Designing a minibinder for a stage 0 sporulation protein A homolog

The target is the stage 0 sporulation protein A homolog from Eubacteriales.

Target sequence: MNLLIVDDEMLEVTVIEKMIDRHKLGIDEIYKAYSMEQAVKMFSFYDIDILLSDVEMPKGSGHKLVKWVRSQNRPVVAIFLTSHAVFRYAQEAISLGVTEYLLKPVEKDTLETALVAAVQKASPFQEKQGSKMIRQLKDYIVRNIDREISRKELAAQIYVHPDYLSHVFKEKTGMSVSDYITNVRIEHAKTLLLTTEDSISEIASKSGYADTTYFGKVFKKQTEMTPKEYRKTGNRR

Starting binder: MTERQRKEIERLLKEFIREHPELRPKFEGIMKYDDMGASVMTWKFIMEAVADMVPPEQRKPLLELAKKIEALA

This is the structural model for those sequences.
């Protein structure tokens, strides 16, 4: 069970994440996005079961995001957060099949109640989403992103030969396992660059790169910016 | 949250900013939570979230503040 939190304010995302007891709620991973554009990318790389989205964002909206999700024919349970109890927003939420419509500031007990209901509603769809084998591989990669991950160990997770793993992963996902791991590592590094004061060396290590120079090259190749340059774009917020 | 709790949180925040003026920019955006009626526990989570967003050497005072706020619940 995977959750995506979407809010343009980093503090809001962090507060909400702190309120969530993942073990109690049966949530395996919490993904974070700070814009509609980032959220759309997260849906491309990760299996998201529950969306928790702010309604109002500078370059998009929670309504537009959920409408896009529905157009992708994806069984995602959606919850909205808002600073304003606006009748029109509630009407739009109902029409988009949004499960809950929560007012800020979000209280822990209110959030937990909504997430319990969302997990229960999402459970039947989880077994129908894609290959269970590919989902297991993606979850394993995310949990172990901070260290080296071999093809042999991935193949062992699903009881197959490494050559078969490479074939089936590309067939089902459209990208190689290596490219998927790189994408996950770089997205993880982007989050750390924007939300922490950790050094570039620390972020490289936490993203599974032993060599900070190599990390810098991969990061620039993927983002067209150095890690230092990317961090500066977040500081203008 | 009681009026006594609200006033004590306000006092703790003002005292903290006085002792840690380098963190004032991080606190400028959080006062909206007082206007929105945030609970004691929500303020505790806010301080813990701010602690994640500062350099490691600045985290301990924020975590101690979070504990002081939690004790008011």
């Amino acid at each position: 069970m995977n959750l995506l939190i979407v809010d343009d304010e980093m503090l809001e995302v962090t507060v909400i994440e702190k309120m969530i007891d993942r073990h109690k709620l049966g949530i395996d991973e919490i993904y974070k996005a700070y814009s509609m554009e980032q959220a759309v990318k997260m849906f491309s790389f990760y299996d998201i079961d529950i969306l928790l989205s702010d309604v109002e964002m500078p370059k998009g909206s929670g309504h537009k995001l959920v409408k896009w999700v529905r157009s992708q024919n994806r069984p995602v349970v959606a919850i909205f957060l808002t600073s304003h109890a606006v009748f029109r927003y509630a009407q739009e939420a109902i029409s988009l099949g949004v499960t809950e419509y929560l007012l800020k500031p979000v209280e822990k007990d209110t959030l937990e109640t909504a997430l319990v209901a969302a997990v229960q509603k999402a459970s039947p769809f989880q077994e129908k989403q894609g290959s269970k084998m590919i989902r297991q591989l993606k979850d394993y990669i995310v949990r172990n992103i901070d260290r080296e991950i071999s093809r042999k160990e991935l193949a062992a997770q699903i009881y197959v030969h490494p050559d078969y793993l490479s074939h089936v992963f590309k067939e089902k996902t459209g990208m190689s396992v290596s490219d998927y791991i790189t994408n996950v590592r770089i997205e993880h590094a982007k989050t750390l660059l924007l939300t922490t004061e950790d050094s570039i060396s620390e972020i490289a290590s936490k993203s599974g790169y032993a060599d900070t120079t190599y990390f810098g090259k991969v990061f620039k190749k993927q983002t067209e910016m150095t890690p230092k340059e990317y961090r500066k774009t977040g500081n203008r917020r | 949250m009681t009026e006594r709790q609200r006033k004590e949180i306000e006092r703790l925040l003002k005292e903290f900013i006085r002792e840690h003026p380098e963190l004032r920019p991080k606190f400028e955006g959080i006062m909206k939570y007082d206007d929105m009626g945030a609970s004691v526990m929500t303020w505790k989570f806010i301080m813990e979230a701010v602690a994640d967003m500062v350099p490691p050497e600045q985290r301990k005072p924020l975590l101690e503040l979070a504990k002081k706020i939690e004790a008011l619940a």

All structures and binding outcomes here are computed, not measured.

Problem: What is the predicted binding outcome of Y33N/A49G/V54L in the starting binder?

Solution: A large reduction, with no reliable bound structure. Binder Y33 normally hydrogen-bonds to target E12 and rests against target P105, while binder A49 meets target T14 and V15. The smaller replacements probably lose this packing, and glycine may loosen the helix. Binder V54 only grazes the target, but no mutation can be singled out. The starting binder remains the baseline, the design each trial modifies until a better one replaces it.

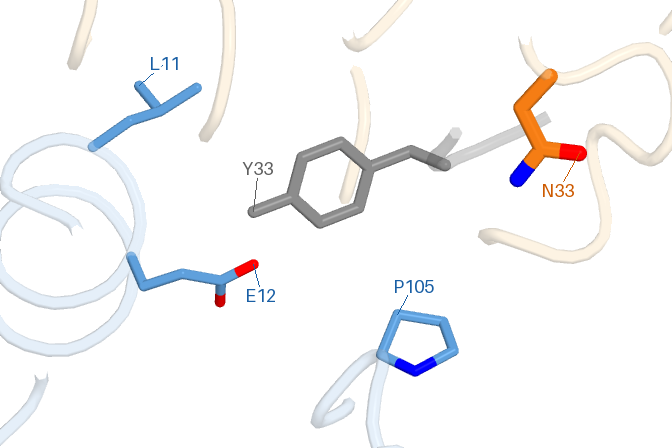
Y33N overlaid on the baseline, with the old side chain gray, the new one orange and target L11, E12 and P105 blue. Each close-up shows one of several predicted models, with close polar atoms joined by dashes; the text goes by what most predictions agree on, which may be fewer bonds.

Problem: How is T42E expected to alter recognition of the target?

Solution: Predicted recognition worsens sharply. The threonine touches target M19 and hydrogen-bonds to target E107. Glutamate would bring a negative charge beside that acid, and repulsion may explain why the variant has no convincing placement.

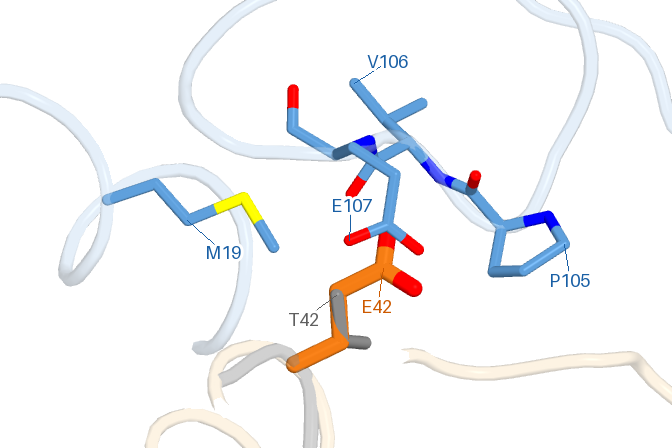
T42E overlaid on the baseline near target M19 and E107.

Problem: Is modelled binding impaired by K32P/E48L?

Solution: Yes, severely, and the bound arrangement becomes uncertain. In the baseline, binder K32 forms salt bridges with target E9 and E12, and binder E48 lies against target K18. Proline removes the positive charge and tends to break helices, making it a likely cause, though E48L may contribute.

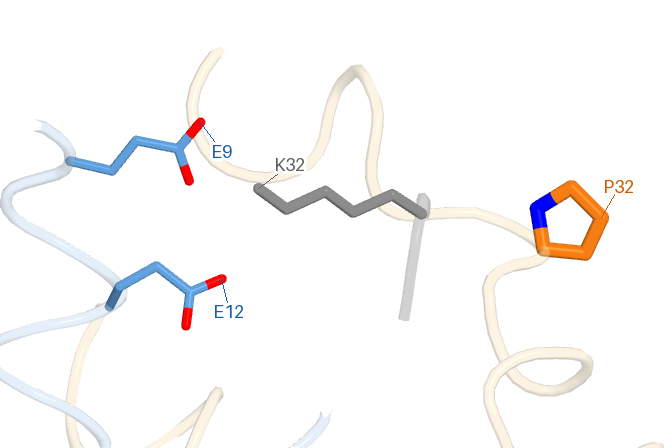
K32P overlaid on the baseline near target E9 and E12.

Problem: Assume D52S/M53I is introduced. Is binding predicted to drop?

Solution: Yes, steeply, with no dependable complex. Serine cannot keep the salt bridge from binder D52 to target K18, and branched isoleucine may not reach target M10 and L11 as the flexible methionine does. Either loss could be responsible.

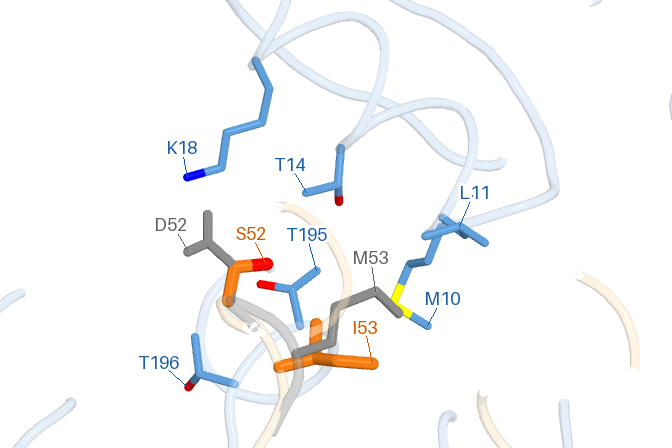
D52S/M53I overlaid on the baseline near target M10, L11 and K18.

Problem: Is K32R/Y33K/S39K likely to harm binding?

Solution: Yes, the predicted harm is large, and the binder's position is unresolved. The original residues engage target E9, E12 and E107, so extra positive charge looks suitable. It apparently cannot make up for changes in shape, such as losing the tyrosine ring or the small serine that hydrogen-bonds to target E107.

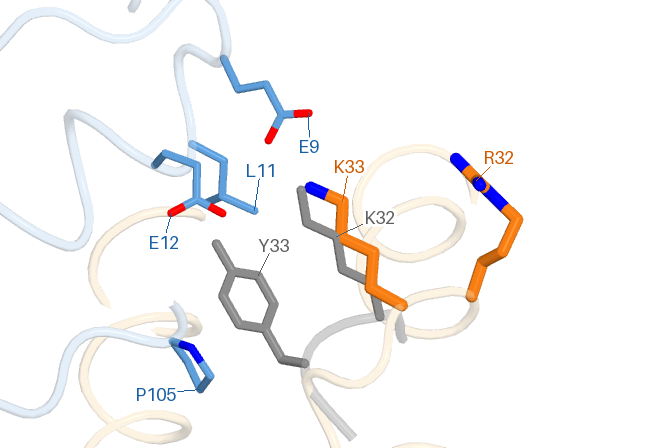
K32R/Y33K overlaid on the baseline near target E9, E12 and P105.

Problem: Does F45Y/I46V make this a better binder?

Solution: Yes, by prediction it does, and it becomes the baseline. Tyrosine keeps the ring against target K18, M19 and K108, and valine meets target V15 as isoleucine does. A hydroxyl may suit the lysine-lined surroundings, but the unchanged contacts do not explain the gain or show which mutation provides it.

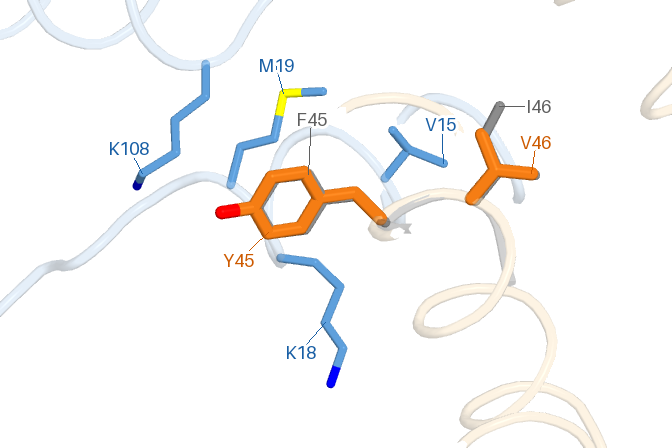
F45Y/I46V with target V15, K18, M19 and K108.

Problem: What is the computed binding outcome of K32P/Y45F?

Solution: A large reduction, leaving no credible binding geometry. Phenylalanine already fits against target K18, M19 and K108 in the starting binder. Suspicion therefore falls mainly on proline, which again removes the lysine that pairs with target E9 and E12.

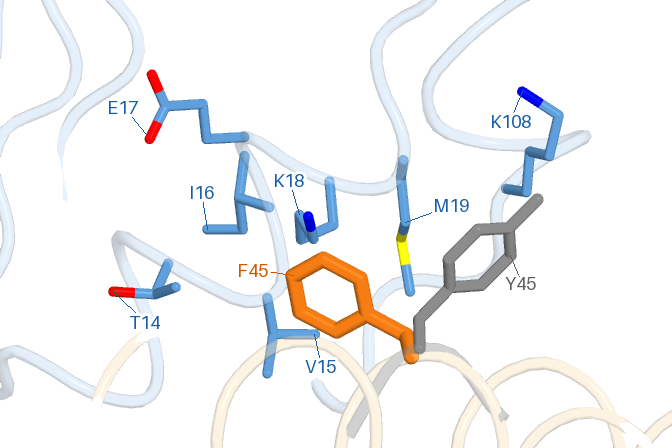
Y45F overlaid on the baseline near target K18, M19 and K108.

Problem: How does A38L/T42L/V46I alter modelled recognition?

Solution: It worsens greatly, and the fit becomes unreliable. Binder A38 sits against target P105, and binder T42 lies by target M19 and E107. Leucines may crowd these sites, whereas V46I merely restores the starting residue beside target V15.

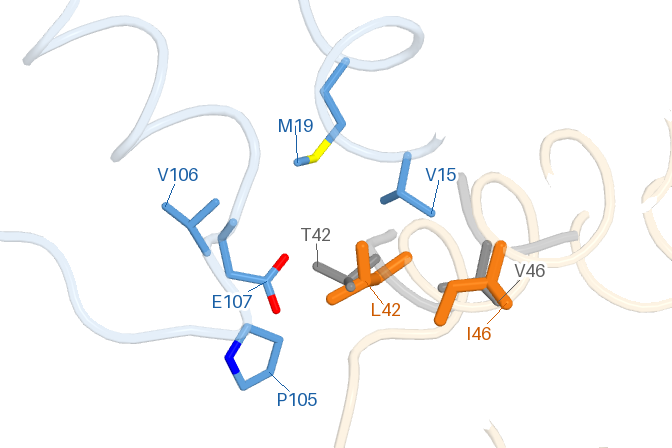
T42L/V46I with target V15, M19, P105 and E107.

Problem: Is predicted binding impaired by K32E?

Solution: Yes, heavily, with no clear way to dock. Glutamate turns the partner of target E9 and E12 into another acid, presumably replacing attraction with repulsion. Made alone, this mutation shows that binder position 32 matters.

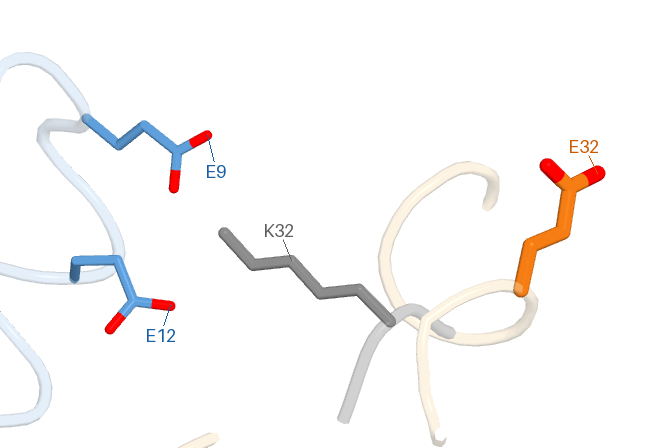
K32E overlaid on the baseline near target E9 and E12.

Problem: Assume V50I is introduced. Is binding predicted to drop?

Solution: No, it is predicted to rise, and V50I joins the baseline. Both side chains only brush target L11, so the contacts do not explain the gain. The extra carbon may improve packing around the binder's own helix.

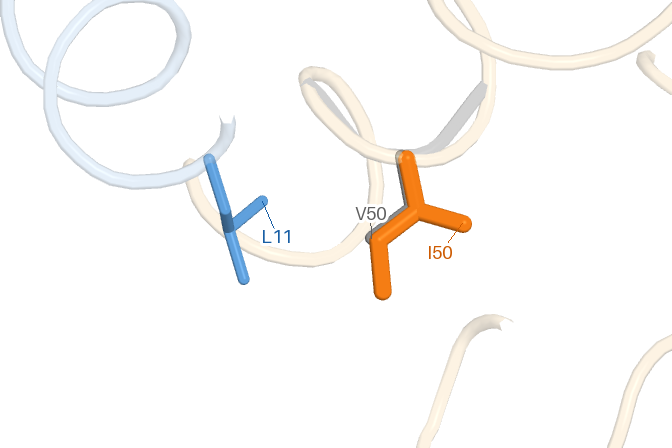
V50I near target L11, with the old binder overlaid on the new complex.

Problem: Is M36R likely to harm binding?

Solution: Yes, predicted binding weakens, so the baseline keeps methionine. Arginine retains its packing against target K104 and P105, adding a salt bridge to target E12 and a hydrogen bond to target S83. It also puts positive charge near target K104, which may outweigh those gains in this version of the binder.

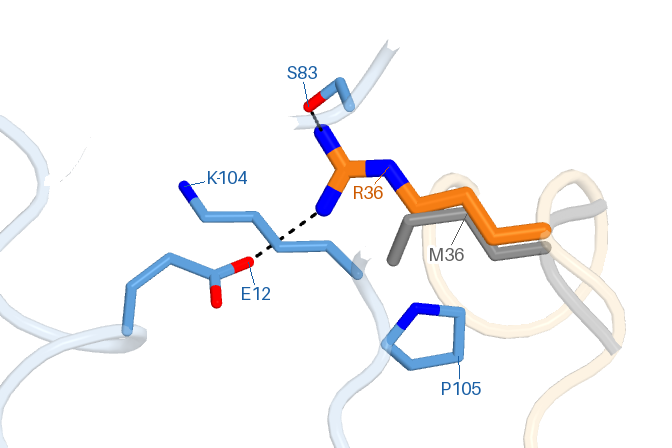
M36R with target E12, S83, K104 and P105.

Problem: Does G37K/S39Q/D52H make this a better binder?

Solution: No, it is predicted to be far worse, with no settled placement. Binder G37 and S39 lie in a loop that hydrogen-bonds to target E107, and longer side chains may distort it. Histidine also gives up the salt bridge to target K18, so the cause is ambiguous.

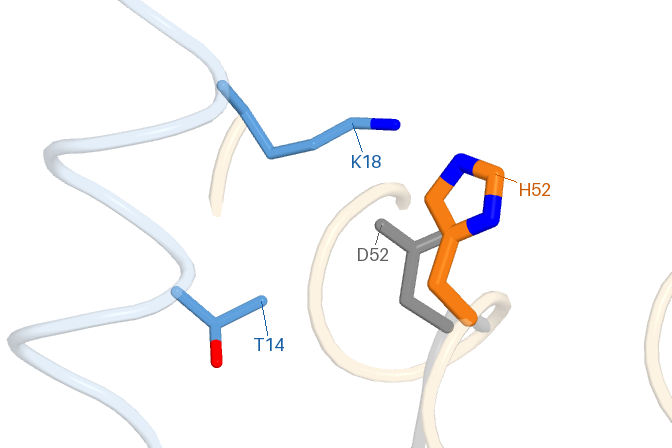
D52H overlaid on the baseline near target T14 and K18.

Problem: What is the expected binding outcome of A49T/I50R?

Solution: A large reduction, without a trustworthy complex. Binder A49 nestles against target T14 and V15, where branched threonine may not fit. Arginine puts a charge where isoleucine skims the hydrophobic target L11. Either could disturb the meeting of the helices.

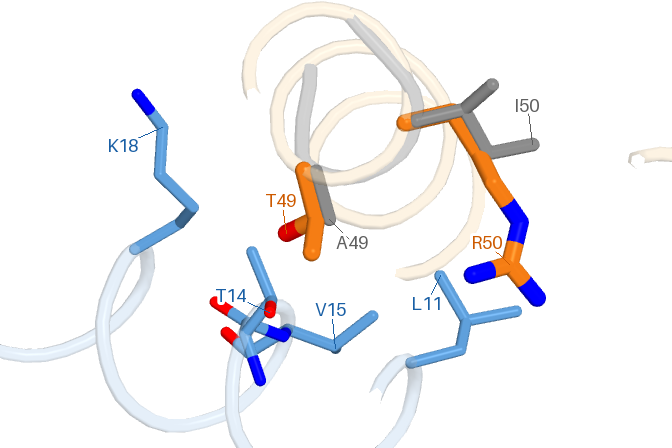
A49T/I50R overlaid on the baseline near target L11, T14 and V15.

Problem: How does Y33F/Y45W/D52Q alter predicted recognition?

Solution: It worsens markedly, and docking becomes uncertain. Phenylalanine lacks the hydroxyl for bonding to target E12, tryptophan enlarges the ring beside target K18 and M19, and glutamine lacks the charge for pairing with that lysine. Their effects cannot be separated.

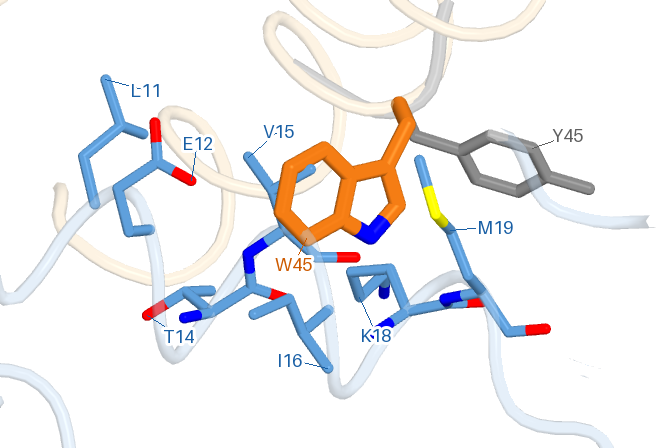
Y45W overlaid on the baseline near target V15, K18 and M19.

Problem: Is computed binding impaired by A49T/D52A?

Solution: Yes, badly, and no reliable arrangement emerges. Threonine again adds bulk against target T14 and V15, while alanine removes the salt bridge to target K18. Both binder positions look sensitive, though neither is changed alone.

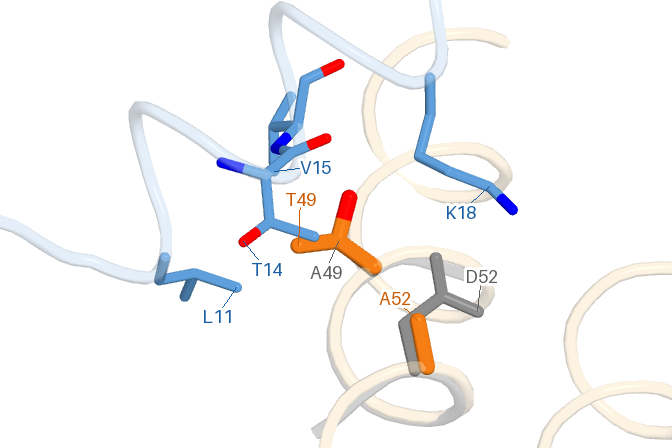
A49T/D52A overlaid on the baseline near target T14, V15 and K18.

Problem: Does M31Q/M36R/T42V make this a better binder?

Solution: Yes, it is predicted to, and all three mutations enter the baseline. Binder R36 again reaches target E12 and S83 while lying near target K104. Valine gives up threonine's hydrogen bond to target E107 and only grazes target M19. Elsewhere, binder M53 gains contact with target T14, and binder S39 loses its backbone hydrogen bond to target E107. Binder position 31 has no consistent target contact before or after. Since M36R alone is unfavorable, the gain appears to need M31Q, T42V or both, for reasons the contacts leave unclear.

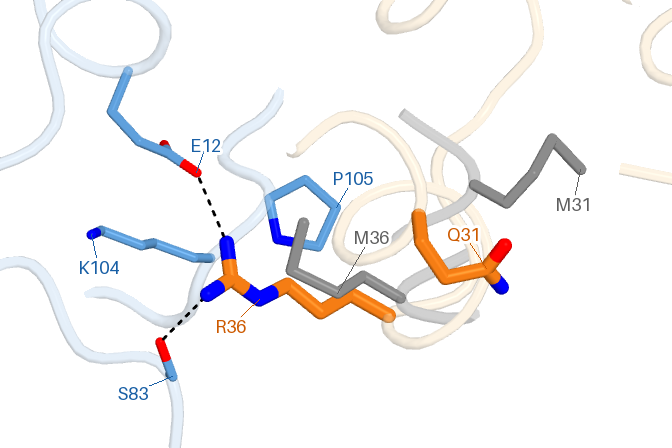
M31Q/M36R with target E12, S83, K104 and P105.

The best design carries M31Q/M36R/T42V/F45Y/I46V/V50I and is predicted to bind far better than the starting binder, with a confidently modelled interface.

Final binder: MTERQRKEIERLLKEFIREHPELRPKFEGIQKYDDRGASVMVWKYVMEAIADMVPPEQRKPLLELAKKIEALA

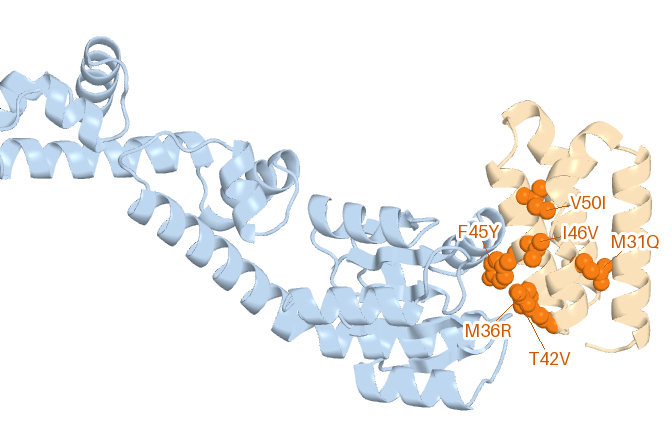
The final complex, with the target pale blue, the binder pale orange and the mutated side chains as orange spheres.

The predictions favor a binder that fits closely against the target helix running through M10, L11, T14, V15, K18 and M19. On the binder, that means tyrosine at 45, compact hydrophobic residues at 46 and 49, isoleucine at 50 and flexible methionine at 53. Polar partners surround this patch: a positive residue at 32 for target E9, tyrosine at 33 for target E12, serine at 39 for target E107 and an acid at 52 for target K18. Arginine at 36 is favored only in the company of glutamine at 31 and valine at 42.

The clearest thing to avoid is an acid at binder position 32 or 42, facing the target's glutamates. Less certainly, because the evidence comes from combined mutations, the predictions also disfavor proline at 32, glycine or threonine at 49, bulky residues in the loop from 37 to 39, and loss of the binder's Y33 or D52.